The target was an HpcH/HpaI aldolase/citrate lyase domain-containing protein from Actinomycetes.

Target sequence (possibly one domain of the protein): MYRITQRLMDMIDDRQVPVGMQCFTGDHTLIEVMGSAGMDYVWIDSEHSGINPRALEDSIRVADGAGLSTIVRIPEPDDTTSARRALEAGAEGIVVPMVRSAGDIENLLDALRYPPNGRRGICPAYRAAGYAISTFTDYAEASDASLLLIPMIETVDGLEHVEEICAIPEVKIVVFAAGELSFALGENANADIHGNDKILAAHQRVKAAARENDVVLLGGPILGPTAESCAKALEDDIGVFCLGIDVMSFRKVVEDAVGAANAAVAGSPAYTRPAAPPSGFFSR

Starting minibinder: GEEQERLLPKFVFKLYGKVKAYLKSKGKKVGTYLRYIEAEIKDGIVYIEIKSDYAAYFIEIDAKELTEEGIDKAVEKANNKFKELFERS

In silico complex, binder last:
Amino acid sequence: MYRITQRLMDMIDDRQVPVGMQCFTGDHTLIEVMGSAGMDYVWIDSEHSGINPRALEDSIRVADGAGLSTIVRIPEPDDTTSARRALEAGAEGIVVPMVRSAGDIENLLDALRYPPNGRRGICPAYRAAGYAISTFTDYAEASDASLLLIPMIETVDGLEHVEEICAIPEVKIVVFAAGELSFALGENANADIHGNDKILAAHQRVKAAARENDVVLLGGPILGPTAESCAKALEDDIGVFCLGIDVMSFRKVVEDAVGAANAAVAGSPAYTRPAAPPSGFFSR
Amino acid sequence: GEEQERLLPKFVFKLYGKVKAYLKSKGKKVGTYLRYIEAEIKDGIVYIEIKSDYAAYFIEIDAKELTEEGIDKAVEKANNKFKELFERS
Repeated sequence: MYRITQRLMDMIDDRQVPVGMQCFTGDHTLIEVMGSAGMDYVWIDSEHSGINPRALEDSIRVADGAGLSTIVRIPEPDDTTSARRALEAGAEGIVVPMVRSAGDIENLLDALRYPPNGRRGICPAYRAAGYAISTFTDYAEASDASLLLIPMIETVDGLEHVEEICAIPEVKIVVFAAGELSFALGENANADIHGNDKILAAHQRVKAAARENDVVLLGGPILGPTAESCAKALEDDIGVFCLGIDVMSFRKVVEDAVGAANAAVAGSPAYTRPAAPPSGFFSR
Repeated sequence: GEEQERLLPKFVFKLYGKVKAYLKSKGKKVGTYLRYIEAEIKDGIVYIEIKSDYAAYFIEIDAKELTEEGIDKAVEKANNKFKELFERS
């Protein structure tokens, strides 16, 4: 059995907006729910989550069954092993954090392309190749042709080299991470694109570089998304939506539910709720 | 045999490109009408599924047609069968 999909890139090429969510849990049920609810992709995180390689492959298998395209954020920009393992498990694309230069992306490409185009180790015994010894040579050509690298522009150096990064053919999506970039530029908290001249200039530069190279922007997570906040993302030239982070979205649902219960009981003459914990647990 | 199994990824990749080009020529959004192409060889037959958001199209090709010399012909045959099924749906 051999399968190919380029659906994420096909949607982008047609100016359709893929929508998805970041998965920090690797939870199979949550991934199935994302597909059932009509998402187009899932971002499986391995930079800031504790997901191991076995769990990553299982999550990709579940996402495929749920009709989701998969993109995997690797732990480090130079982690060629994690990138290769994600592709071997069947990931459609690799999200590369903390990119500083086009060289970071070219080093990954050298490790992910097969000889003679790169130095990727030759083995057919993995999920993406269909576990078939006899398919390898023609699989290698198809694999190289399908590479999708998604750099995150979240460092000063990455911003300074964004034009060269966007010019790389395998780069069709870049992440504009306004929050992380705000801290890297010496700007703090509330890193709204329109509320800070340095972030606005960075956004305009990234947008121009992306447009020049037919690259689409993936924005930071839209937490608590509404029609208005999604429309604002479109105005900011965001063409791939991230509609939240699984753990943070669930926390918000639970917090609102507890808040509703607290409000109801506060009006009761017969019942009470415990006082909220001191804010020092979650302040700063 | 081994030759057909070796050529299967190249066949599927080439077919993907042909189906995409056809859908574009009909003014269709590719991301809507082409989710994936999947194939396997069983009992001398190449079984192909072309999946869209709305339907699945099932195509069969004689595995003997999948050779180095014949791969482009086999791809075109599969694409023509897809075109026929798509236009009737």

All structures and outcomes described here were computed, and none was measured experimentally.

Round 1 introduced P9R and F13I, and the predicted interaction lost strength against the starting design. In the binder's first helix, Pro9 had rested against target Tyr2, Thr135 and Tyr139. Arg9 kept Tyr2 and hydrogen-bonded to the Thr135 backbone, but left Tyr139. Phe13 had reached target Ile4, Ala142 and Ala145, whereas the smaller Ile13 met only Ala142, and binder Leu8 also lost target Tyr2. The new hydrogen bond may not have repaid the lost packing. The starting sequence remained the working design.

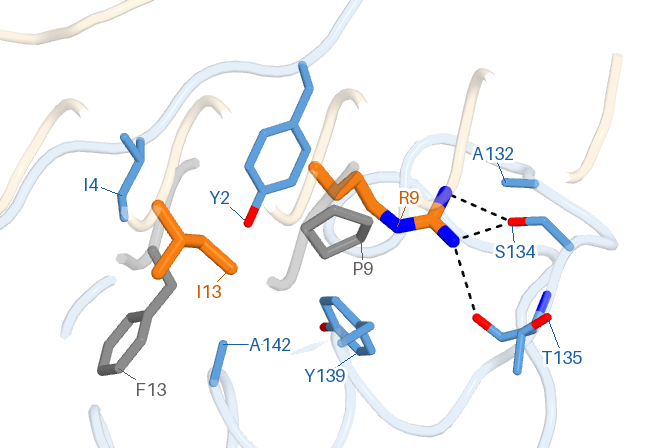
P9R and F13I near target Tyr2, Ile4, Thr135, Tyr139 and Ala142, with old side chains gray, new ones orange and target residues blue. These views use one predicted model apiece and draw its polar contacts as dashes; the discussion ignores those that don't recur across predictions.

Round 2 combined F13I with D53N, a variant expected to come out ahead of the working design. Ile13 now lay against target Tyr2 and Ala142. In a binder loop, neutral Asn53 only grazed target Arg7, with which Asp53 had formed a salt bridge. Binder Arg6 also lost its bridge to target Asp138, and Pro9 left target Tyr139. These contacts did not explain the gain, though isoleucine at 13 was evidently tolerable in this combination. Both substitutions were carried forward.

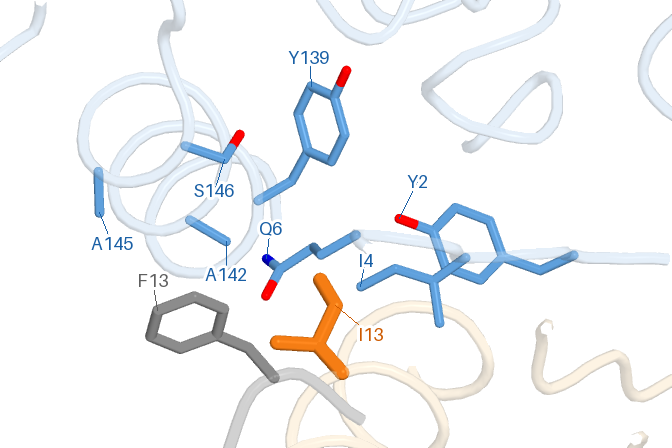
F13I beside target Tyr2, Ile4, Ala142 and Ala145.

In round 3 the binder carried P9Y and Y16A, and its predicted affinity fell sharply. The variant could not be placed reliably on the target. Binder Tyr16, also in the first helix, had packed along target Ile4, Thr5 and Gln6 and hydrogen-bonded to Asp10 and the Gln6 backbone. Alanine lacks both the ring and the hydroxyl for this role, although a bulky Tyr9 beside target Tyr2 may have contributed too. Neither change was kept.

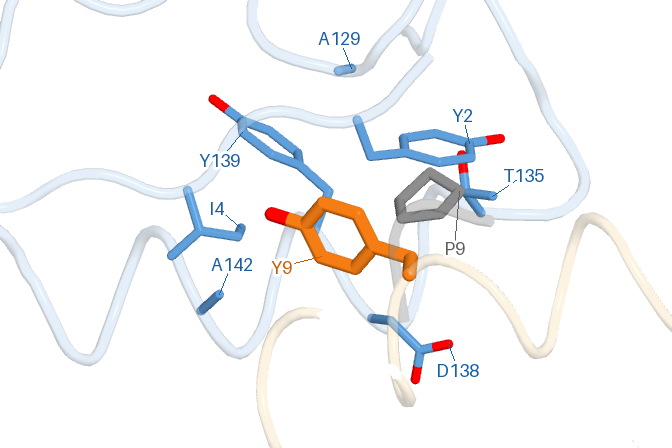
P9Y near target Tyr2, Thr135, Asp138 and Tyr139.

Round 4 paired Y36F with E38Y in the binder's first strand, which was detrimental to predicted binding. Phe36 lay against target Arg3 as Tyr36 had. Tyr38 preserved packing with target Met1 and Arg3, but could not replace the salt bridge that Glu38 made with Arg3 in the working design. Binder Leu8 gained target Met1, while Lys10 lost a bridge to target Asp138. Weaker charge pairing was a plausible cause, and the pair was discarded.

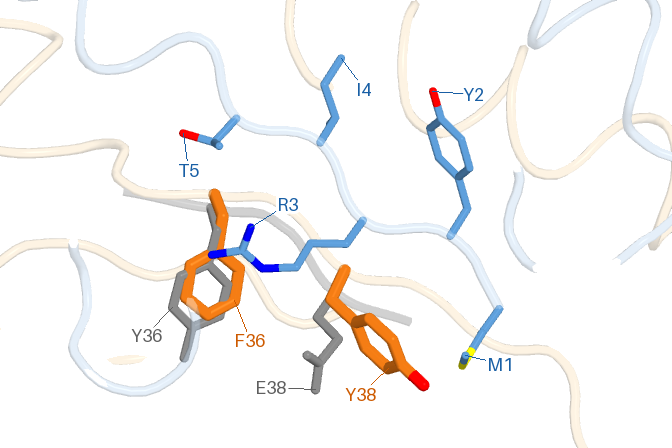
Y36F and E38Y alongside target Met1, Tyr2 and Arg3.

Round 5 introduced K10Y, V12W and I37L, and the modelled interaction was far weaker than that of the working design. No dependable binding mode emerged. Tyrosine removed the charge that had paired binder Lys10 with target Asp138, and tryptophan added considerable bulk where Val12 had met target Tyr2 and Ile4. Binder Ile37 had bonded backbone to backbone with target Ile4, which leucine could in principle also do. The effects could not be separated, and all three were dropped.

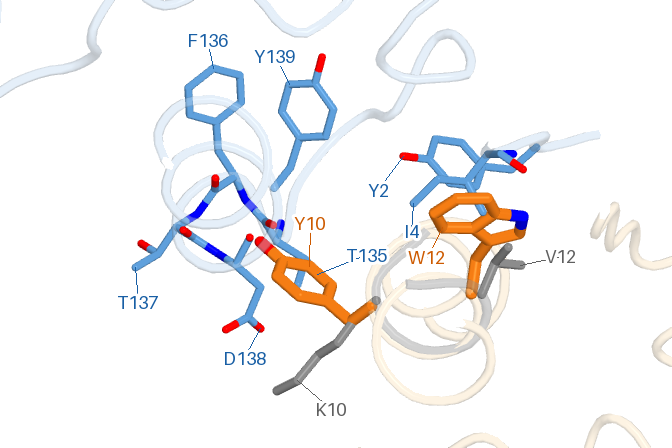
K10Y and V12W, laid onto the earlier design's pose, near target Tyr2, Ile4 and Asp138.

Round 6 tested K29T, E38K and E40L, which were predicted to fall behind the working design. In the loop after the binder's first helix, Thr29 hydrogen-bonded to target Gln16 but gave up the packing and backbone hydrogen bond that Lys29 had made with Asp14. Leu40 touched target Met1 as Glu40 had. Lys38 lost Met1 and set a positive side chain against target Arg3, ending that salt bridge. Together with round 4, this suggested a preference for an acid at 38. The variant was set aside.

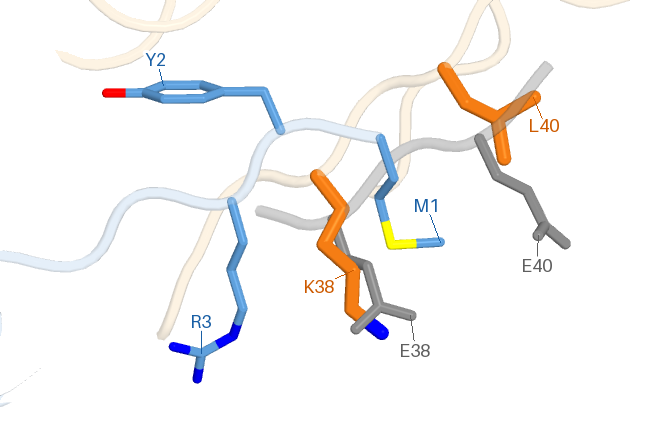
E38K and E40L beside target Met1, Tyr2 and Arg3.

With K29F, T32N and E49K in round 7, the binder's computed affinity rose. Phe29 lost the hydrogen bond to the target Asp14 backbone but still packed against Asp14 and Gln16, perhaps helped by its broad, rigid ring. Asn32 preserved the hydrogen bond from Thr32 to target Gln16, and binder Lys20 gained packing with target Asp10. Position 49, in the binder's second strand, had no consistent target contact before or after. No single substitution could be credited, and all three entered the working design.

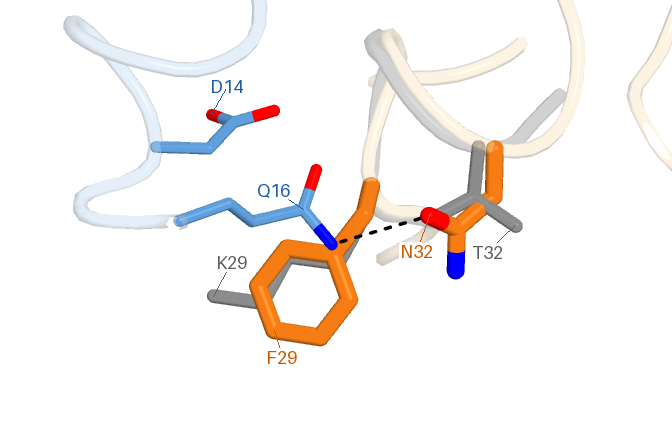
K29F and T32N next to target Asp14 and Gln16.

Round 8 brought together P9V, A39Y and E40F, a set unfavorable for predicted binding. Val9 contacted target Thr135 and Asp138 instead of Tyr2. Tyr39 kept the backbone pairing with target Tyr2 and added packing on Tyr2 and Arg3, while Phe40 lost Met1. Binder Val12 and Ile13 both left target Tyr2, and Lys10 lost its bridge to target Asp138, although Lys20 gained one to target Asp13. The binder's helix had perhaps been displaced from Tyr2. None of the changes was retained.

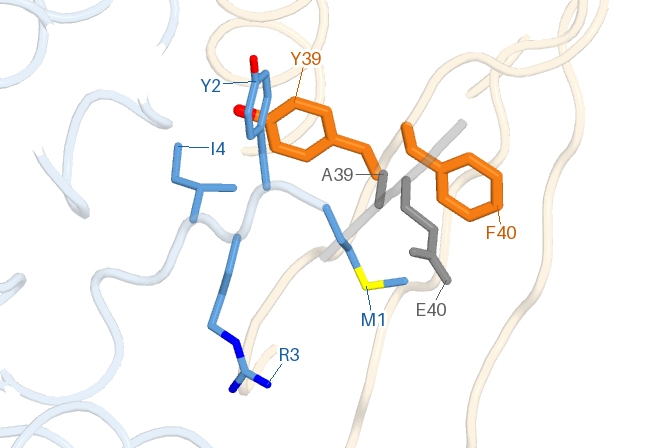
A39Y and E40F alongside target Met1, Tyr2, Arg3 and Ile4.

Round 9 made the single substitution V30N, and the predicted interaction weakened greatly. The complex could no longer be modelled with confidence. Binder Val30 had packed against target Asp10 while its backbone hydrogen-bonded to Asp14. Asparagine is similar in size but polar, so a nonpolar, branched side chain may have been needed to seat this loop, even against acidic residues. Valine was kept.

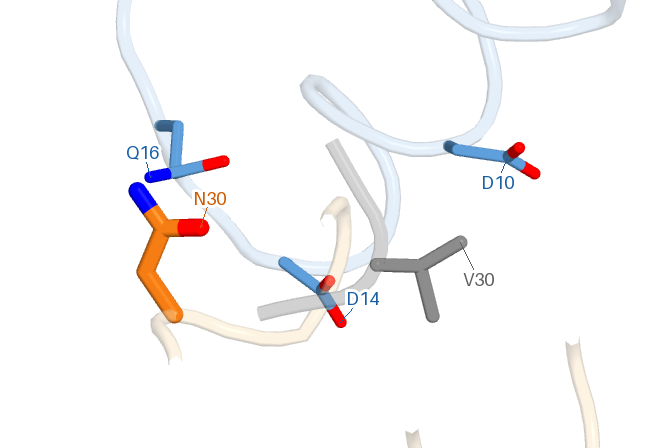
V30N, laid onto the earlier design's pose, near target Asp10, Asp14 and Gln16.

Round 10 tested V12A, which was expected to outperform the working design. Binder Val12 had touched target Tyr2 and Ile4, whereas Ala12 touched only Tyr2. In the resulting complex, neighboring Ile13 lay against target Ile4 and Ala142. A smaller side chain may have let the helix settle more comfortably, and alanine also favors helical structure more than valine does. V12A was carried forward.

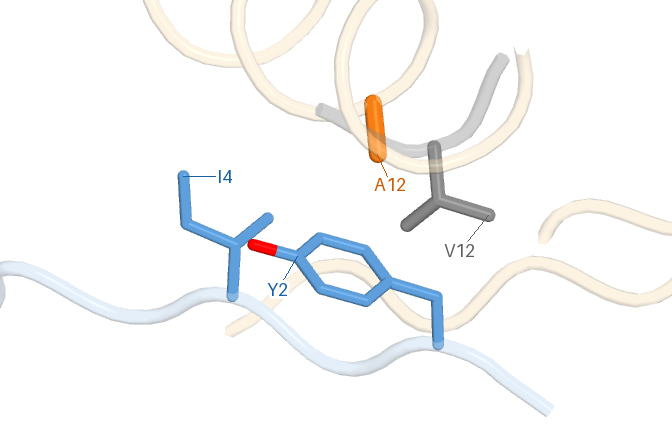
V12A facing target Tyr2 and Ile4.

When the binder carried A12L and I13F in round 11, its predicted affinity fell. Leu12 reached target Ile4 as well as Tyr2, and the restored Phe13 added Ala145 to Ile4 and Ala142. The wider contact brought no benefit, consistent with crowding between helix and target, although either residue could have been responsible. Ala12 and Ile13 stayed in the working design.

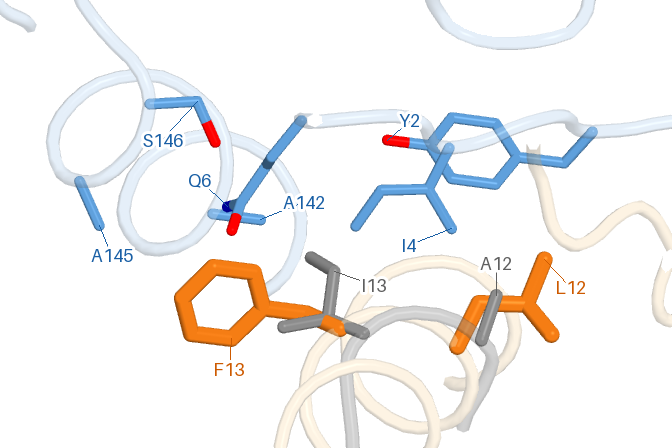
A12L and I13F near target Tyr2, Ile4, Ala142 and Ala145.

Round 12 examined A12F alone, and it was strongly detrimental to computed binding. Phe12 contacted target Tyr2 and Ile4, as valine and leucine had. With no accompanying change, the loss could be assigned to position 12, where there appeared to be too little room for a ring. The substitution was rejected.

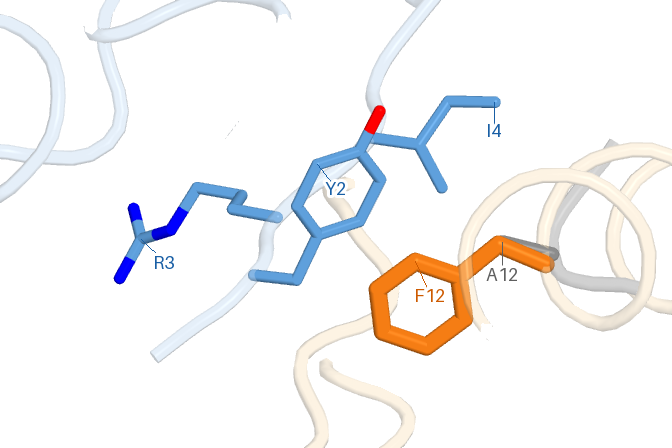
A12F beside target Tyr2, Arg3 and Ile4.

Round 13 introduced L7Y, and the modelled interaction kept about the strength of the working design. Both leucine and tyrosine at this position in the binder's first helix merely brushed target Asp138, so the site probably lay too far toward the edge to matter much. Leu7 was retained.

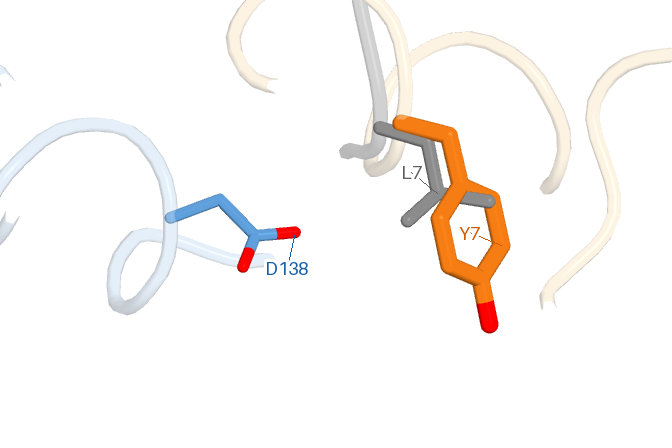
L7Y near target Asp138.

Round 14 combined A12F with K28N, which was predicted to finish far behind the working design. Phe12 again lay against target Tyr2 and Ile4, while binder loop residue 28 hardly reached target Asp14 as either lysine or asparagine. A12F alone had produced a large loss, so it probably accounted for this one. Neither change was adopted.

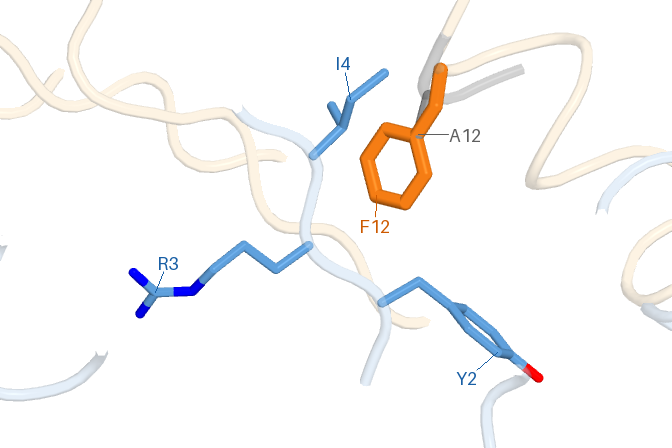
A12F against target Tyr2, Arg3 and Ile4.

With K20M in round 15, the binder's expected affinity dropped steeply. The variant had no reliable placement on the target. Lys20, further along the binder's first helix, had packed against target Asp10 and formed a salt bridge with it. Methionine offers similar length without the charge, which pointed to the ion pair as the important feature. Lys20 was kept.

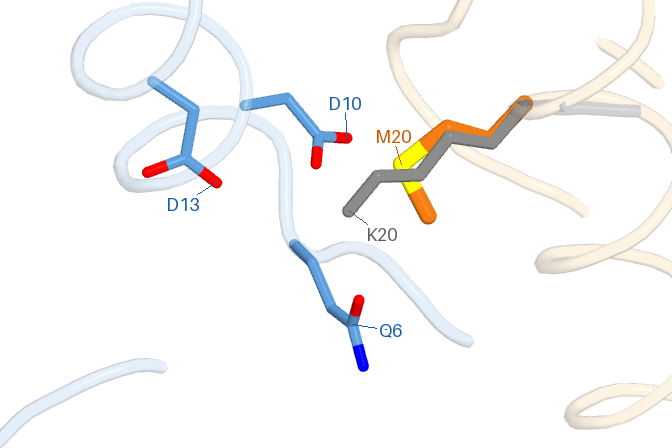
K20M, laid onto the earlier design's pose, near target Gln6, Asp10 and Asp13.

The best design overall came from round 10 and carried V12A, F13I, K29F, T32N, E49K and D53N. Its interface was modelled with confidence, and it was predicted to bind far better than the starting design.

Final minibinder: GEEQERLLPKFAIKLYGKVKAYLKSKGKFVGNYLRYIEAEIKDGIVYIKIKSNYAAYFIEIDAKELTEEGIDKAVEKANNKFKELFERS

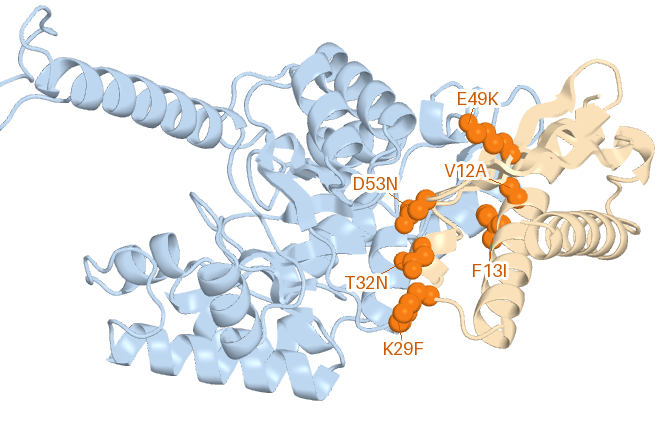
The whole final complex, with the target pale blue, the binder pale orange and side chains differing from the start as orange spheres.

The predictions favored a binder that paired a strand with the target's N-terminal segment, through backbone hydrogen bonds from binder residues 35, 37 and 39 to target Thr5, Ile4 and Tyr2, and laid a helix alongside. The clearest side-chain preferences, each tested singly, were a small residue at binder position 12 facing target Tyr2, nonpolar valine at 30 against target Asp10, and positively charged lysine at 20 bridging to that same aspartate.

Evidence from combined substitutions was less certain. It favored keeping binder Pro9 on target Tyr2, Ile13 against target Ile4 and Ala142, and Tyr16 along target Ile4 to Gln6. It also supported binder Lys10 near target Asp138, Glu38 opposite target Arg3, and Phe29 and Asn32 beside target Gln16. The changes to avoid, according to the predictions, were bulk at binder position 12, a polar replacement such as asparagine at 30, and loss of the charge at 20 or, probably, at 38. Larger side chains that touched more of this target did not reliably improve predicted binding.